Tuning a minibinder against a nucleotidyltransferase

The target is a nucleotidyltransferase from unclassified Eubacteriales, possibly just one domain of the protein.

Target sequence: MRVEIIIGGGVESMADGVIELIVTIVEDYAREIRKRENEVAGIYLYGSYAKGVSSSDSDIDVAIVIDRKEVDVFDEQLKYMRYRRKIDTRIEPHIFIKDELSSDIFWGSIKNQLIKIA

Starting minibinder: NRRRFLLGFSREEFYRVMLKYFLRRLPKRFLEFAEANGGKVSAEEYAAFFNEQFAAFQQEFNERMEKLEAQ

Predicted starting complex, target first:
């Protein structure tokens, strides 16, 4: 028996299945957000799940781009953490301001890894 | 009691969230500081910069917690 036959198929299938489950969770989260908020320009998965290197204890990193001026990101962070409670508490939202994206160093570091959810 | 903090978050959870944003914002603030200093920053100047930023973060955290606890 080749170890690759069992490992390759099983491991890659499990990784694909994990990302599908995580995307479904983030889609549910995005629906909850859209019920409450009309100034969100985009909702994206990033981080370890988006890169395929997650573990069962990994956070589900979600970028939320707000299309509004004069945003207190801490108050927004708390609000979006409330929205995850009935979805999955592993969700770790990160708030970005649309008009500040071009100068946001952290956004620049993740923008090529994003999976657009909504 | 989690209801006293609104949203059901502990004081520790609020601190970790604010610290996350502090750490994520720090590189841009440092670059702006370095540019204002002609692109050269001594270790002593960096330490002063960091201490000022961290003190402001701690003050903001305390102010937000006091506001929430007064509700």
């Amino acid at each position: 028996m080749r170890v690759e036959i069992i490992i390759g198929g099983g491991v890659e299938s499990m990784a694909d299945g994990v990302i599908e489950l995580i995307v479904t969770i983030v889609e549910d989260y995005a629906r909850e957000i859209r019920k409450r908020e009309n100034e969100v320009a985009g909702i994206y998965l990033y981080g370890s799940y988006a890169k395929g290197v997650s573990s069962s204890d990994s956070d589900i990193d979600v970028a939320i781009v707000i299309d509004r001026k004069e945003v207190d990101v801490f108050d927004e962070q708390l609000k979006y953490m409330r929205y995850r409670r009935k979805i999955d508490t592993r969700i770790e939202p990160h708030i970005f301001i649309k008009d500040e994206l071009s100068s946001d160093i952290f956004w620049g570091s993740i923008k090529n890894q994003l999976i657009k959810i909504a | 009691n989690r209801r006293r903090f609104l949203l059901g978050f502990s004081r520790e959870e609020f601190y970790r969230v604010m610290l996350k944003y502090f750490l994520r914002r720090l590189p841009k603030r440092f670059l702006e500081f370095a540019e204002a200093n002609g692109g050269k920053v001594s270790a002593e100047e960096y330490a002063a910069f960091f201490n000022e930023q961290f003190a402001a973060f701690q003050q903001e955290f305390n102010e937000r917690m006091e506001k929430l606890e007064a509700q």

The structures and binding effects described here may be plausible, but all are computed predictions rather than measurements.

The first step is K28N, in the binder's second helix, and it ranks higher than the starting design. The lysine hydrogen bonds to the target's S103 and rests against I105. Asparagine keeps the I105 contact and hydrogen bonds to the backbone of both residues, while the binder's neighboring P27 also settles against I105. A short amide seems well suited to this exposed stretch of backbone, and it has less flexibility to give up than a lysine does. K28N is carried forward.

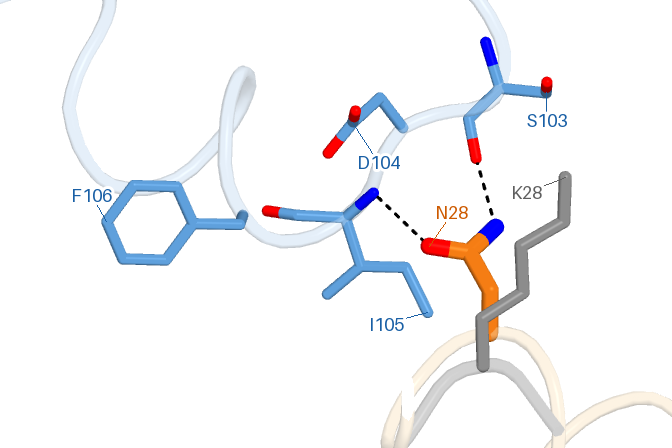
K28N beside the target's S103, D104 and I105, with the old side chain in gray, the new one in orange and target residues in blue. The close-ups each come from a single predicted structure, whose polar contacts are dashed; some don't hold up in repeat predictions, and the text doesn't count them.

At the same position, N28M scores far below the best design so far. The variant has no reliable predicted pose, so there are no new contacts to inspect. Methionine's side chain cannot replace the asparagine's hydrogen bonds to the target backbone, which suggests that a greasy group next to I105 is not enough.

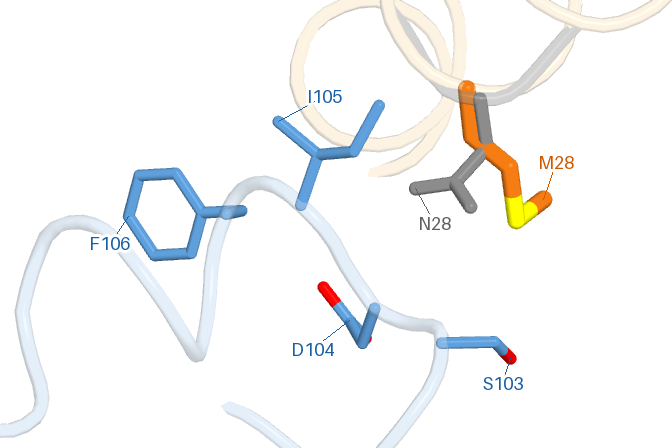
N28M laid onto the earlier design's pose, near the target's S103, I105 and F106.

One helical turn back, R24F also ranks far lower. The binder's arginine does two jobs here, hydrogen bonding to the backbone of the target's I95 and lying against the rings of F96 and F106. Phenylalanine might seem a natural partner for those rings, but it has no hydrogen bond donor, and the variant cannot be placed on the target with confidence.

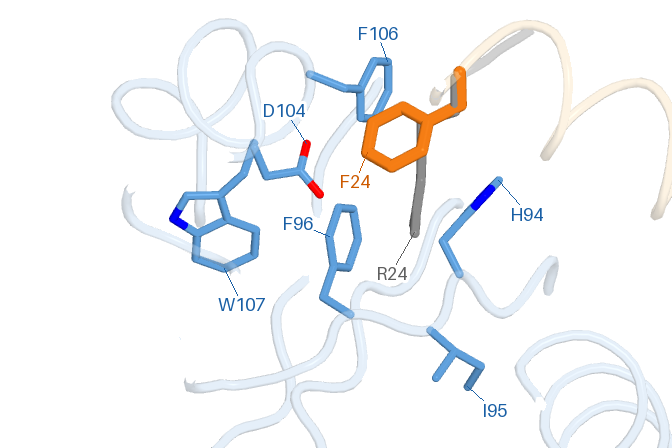
R24F laid onto the earlier design's pose, among the target's I95, F96 and F106.

With the larger ring of R24W, the design underperforms in silico, and its pose is again uncertain. Tryptophan does have a donor, but it is fixed in a bulky, rigid ring. It probably cannot reach the target's I95 backbone the way the tip of a flexible arginine can.

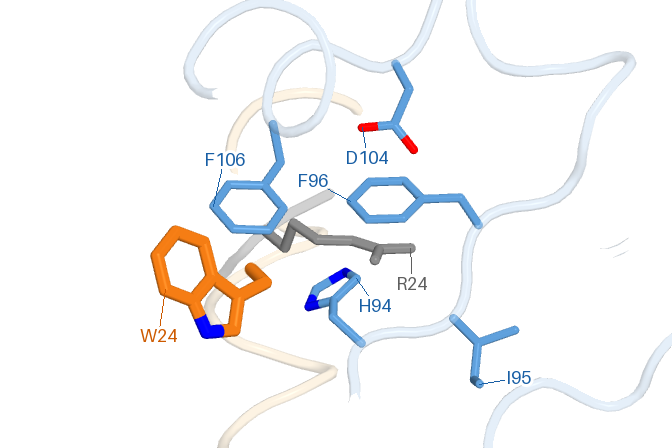
R24W with the target's H94, I95, F96 and F106.

R24L scores below the best design so far as well. Leucine sits against the target's H94 and F106, giving up the I95 hydrogen bond and the F96 contact. Some contacts appear elsewhere, but the binder's R25 loses its salt bridge to the target's D104, and P27 leaves I105. Taken together, the three substitutions suggest that this site needs arginine's combination of reach, flat surface and polar tip, so R24 stays.

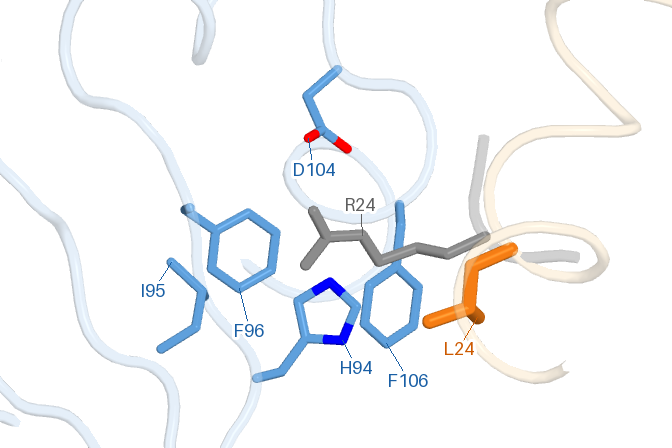
R24L with the target's H94, I95, F96 and F106.

R16W, also in the second helix, ranks about level with the best design so far. Neither the arginine nor the tryptophan makes a lasting contact with the target. A large hydrophobic side chain has little to offer without a surface to bury itself against, and the mutation is not kept.

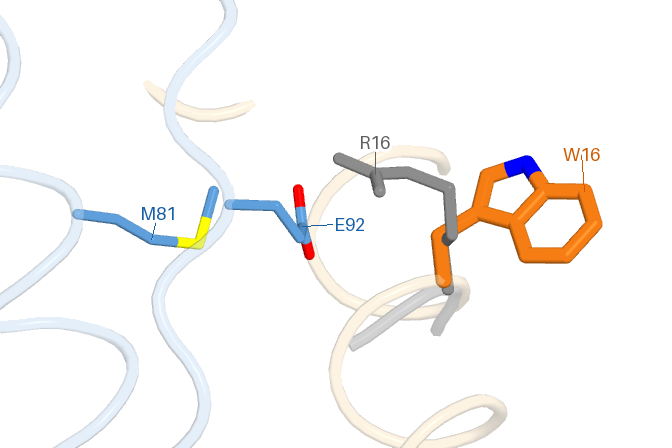
R16W, shown with the target's M81 and E92.

The next step combines L6F, F9M, F14Y and Y21I, and it ranks lower. Beforehand, the binder's L6 has no steady partner, F9 covers the target's L78, M81 and R82, F14 touches L78, and Y21 meets V73 and F74. Afterward there is no trustworthy pose. Three of the mutations alter aromatic residues facing the same target helix, which may be the trouble, but none can be blamed individually.

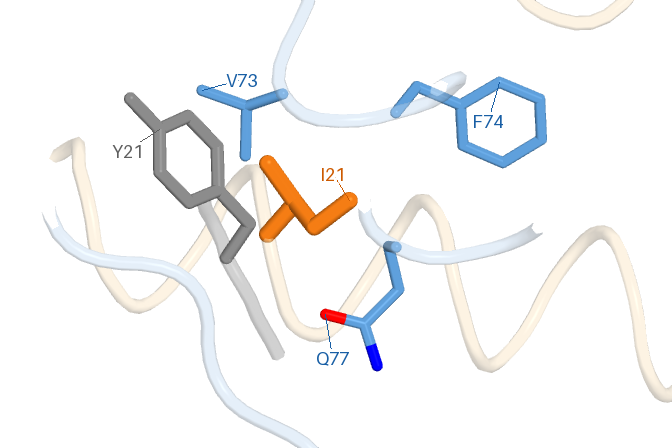
Y21I, one of the four mutations, near the target's V73, F74 and Q77.

N28Q underperforms the best design so far in silico. Glutamine still touches the target's I105, but the backbone hydrogen bonds to S103 and I105 disappear, as do the binder's R25 salt bridge to D104 and its P27 contact with I105. The amide is the same and only sits one carbon farther out. With lysine and methionine also ranking below asparagine, the position appears to need a polar group at a particular, short distance from the helix.

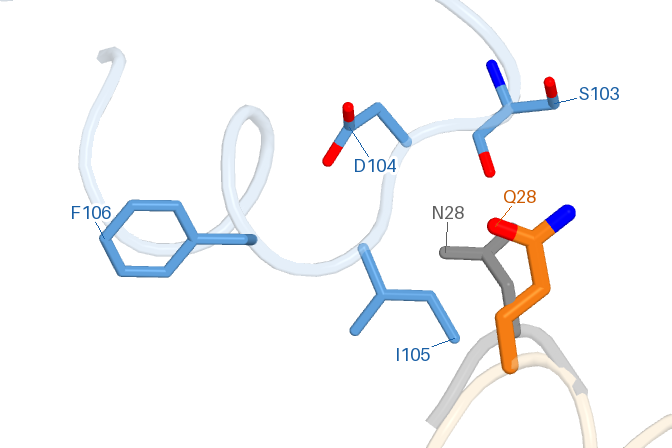
N28Q beside the target's S103, D104 and I105.

In the loop after the binder's first helix, L7K leaves the ranking essentially unchanged. The leucine lies against the target's L78 and uses its own backbone to hydrogen bond with R85, whereas the lysine only grazes R82 and R85. Losing these contacts at no clear cost suggests that position 7 contributes little. Leucine remains for now.

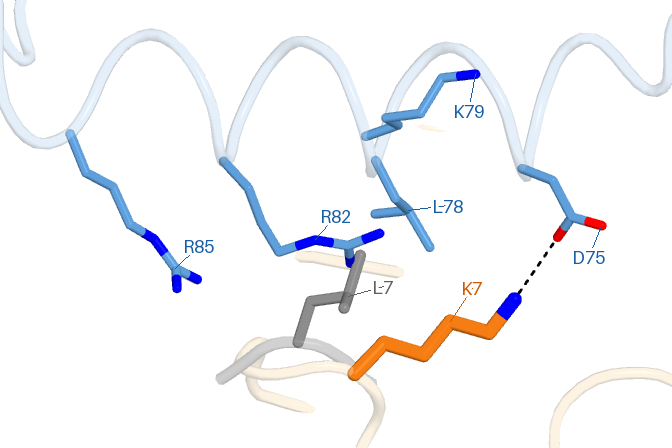
L7K near the target's L78, R82 and R85.

Y21W, in the middle of the second helix, ranks lower. The tyrosine touches the target's V73 and F74, while tryptophan keeps V73 and trades F74 for I95. The binder's R24 then loses its I95 hydrogen bond and moves from F96 to H94. One reading is that the bigger ring intrudes on the space the arginine uses.

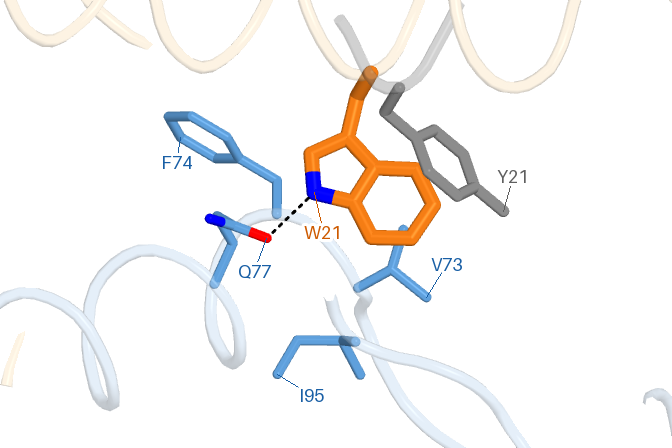
Y21W among the target's V73, F74, Q77 and I95.

With M18Y, the design scores far above the best so far. Methionine touches only the target's F74, but tyrosine spreads across V73, F74 and Q77. A turn away, the binder's F14 adds F74, Q77 and M81 to its contact with L78. A few interactions drop out, including R24's hydrogen bond to I95, so that bond alone does not decide the ranking. The likely gain is a broad, firm layer of aromatic rings over the largely hydrophobic face of this target helix. M18Y joins K28N in the design.

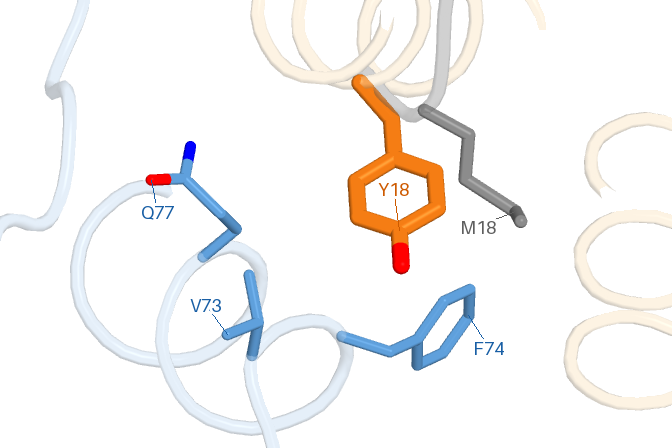
M18Y against the target's V73, F74 and Q77.

F14L underperforms this new best in silico. Where phenylalanine spans the target's F74, Q77, L78 and M81, leucine just brushes L78. The binder's Y18 also loses V73, and its new hydrogen bond to the F74 backbone does not appear to compensate. Leucine is hydrophobic too, but it seems too small to cover the patch.

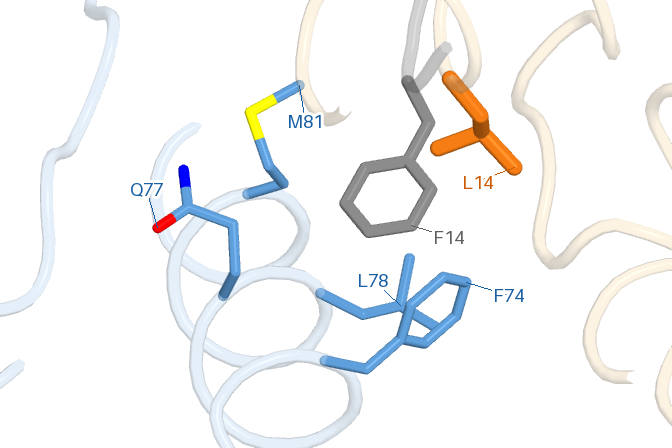
F14L facing the target's F74, Q77, L78 and M81.

Making F9S, E13D, N28K and L68W together gives a design that ranks far lower. Serine keeps only a faint contact with the target's L78, where F9 covers L78, M81 and R82. Aspartate at 13 preserves the salt bridge to the target's R84 and touches M81. Lysine at 28 has no steady contact, and tryptophan at 68, in the third helix, loses the leucine's contact with L78. The whole pose shifts, bringing the binder's R16 near the like-charged R84. Lost hydrophobic cover and lost hydrogen bonds are both plausible causes, and this step cannot separate them.

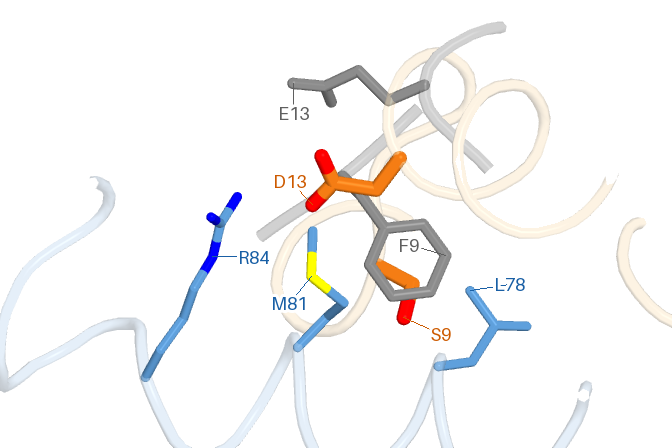
F9S and E13D near the target's L78, M81 and R84, with the old binder laid onto the new pose.

Y21I, now tried alone, scores far below the best design so far. In this background the tyrosine reaches from the target's V73 and Q77 across to H94 and I95 on a strand. Isoleucine stays with V73, F74 and Q77 on the helix, and the binder's F14 loses its hold on Q77 and M81. Since tryptophan also ranks lower, tyrosine may be the size that fills this space without disturbing its neighbors.

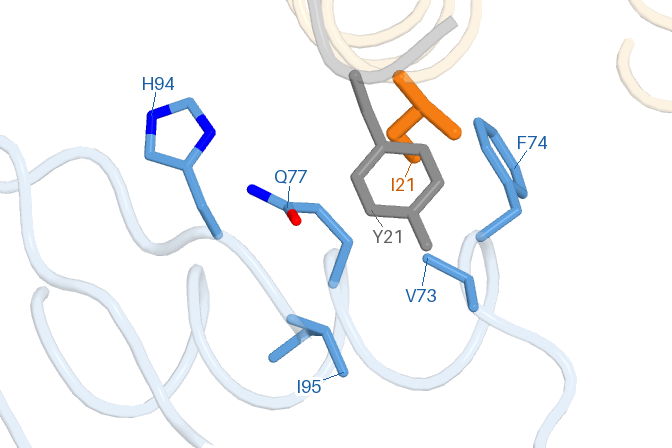
Y21I with the target's V73, F74, Q77, H94 and I95.

The combination of L7G, R25K, N62K and R64K outperforms the best design so far in silico. Glycine at 7 gives up the leucine's contact with the target's R82, while the backbone of the binder's L6 gains a hydrogen bond to that residue. Lysine at 25 keeps the salt bridge to the target's D104 and adds one to E100. In the third helix, position 62 has no steady contact before or after, and lysine at 64 retains the target's D72 and F74 but loses D75. The binder's Y18 and Y21 shed some contacts too. A more flexible loop and the added salt bridge could each help, but neither is tested alone. All four mutations are kept.

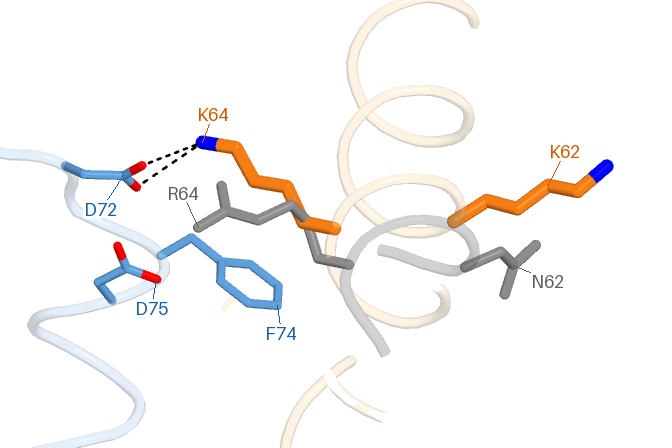
R64K and N62K, shown with the target's D72, F74 and D75.

F14A ranks lower. Alanine leaves only a trace of contact with the target's L78 in place of the ring's coverage of F74, Q77, L78 and M81. The binder's E13, Y18 and L68 lose contacts as well. This echoes F14L and suggests that the ring both covers the target and supports the packing around it, so the phenylalanine stays.

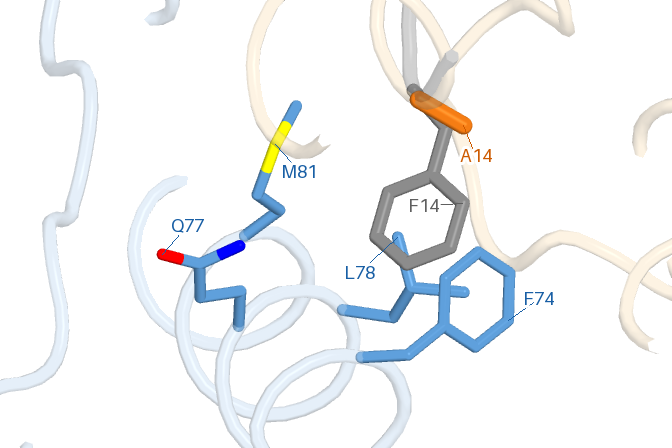
F14A facing the target's F74, Q77, L78 and M81.

The best design overall carries L7G, M18Y, R25K, K28N, N62K and R64K. It ranks far higher than the start, and its interface is predicted with confidence.

Final minibinder: NRRRFLGGFSREEFYRVYLKYFLRKLPNRFLEFAEANGGKVSAEEYAAFFNEQFAAFQQEFKEKMEKLEAQ

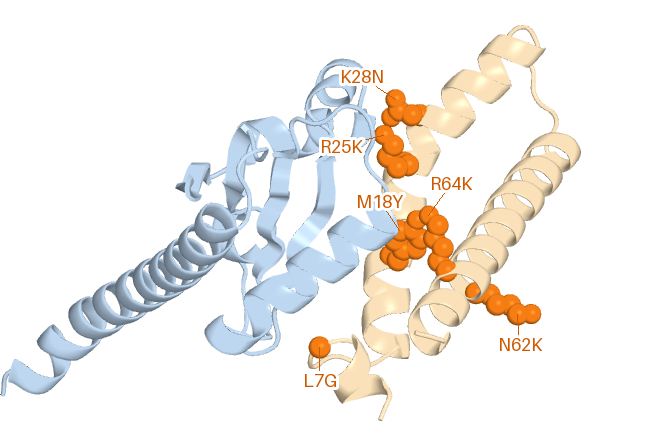
The final complex, with the target in pale blue, the binder in pale orange and the side chains that differ from the start as orange spheres.

Against this target, the predictions favor broad aromatic cover of the helix bearing V73, F74, Q77, L78 and M81. On the binder, that means phenylalanine at 14 and tyrosine at 18 and 21, with F9, V17, F61, M65 and L68 completing the modelled patch. Farther along, they favor specific polar side chains: arginine at 24 for the target's I95 backbone and the F96 and F106 rings, and asparagine at 28 for the backbone of S103 and I105.

Complementary charges surround these contacts in the model, though their individual value is untested. The binder's E13 pairs with the target's R84, K20 with D59 and E92, K25 with E100 and D104, and K64 with D72. Positions 7 and 16 look tolerant of change. The predictions argue against shrinking the ring at 14, swapping the tyrosine at 21 for a bulkier or a smaller branched side chain, putting a hydrophobic residue at 24, or lengthening the side chain at 28.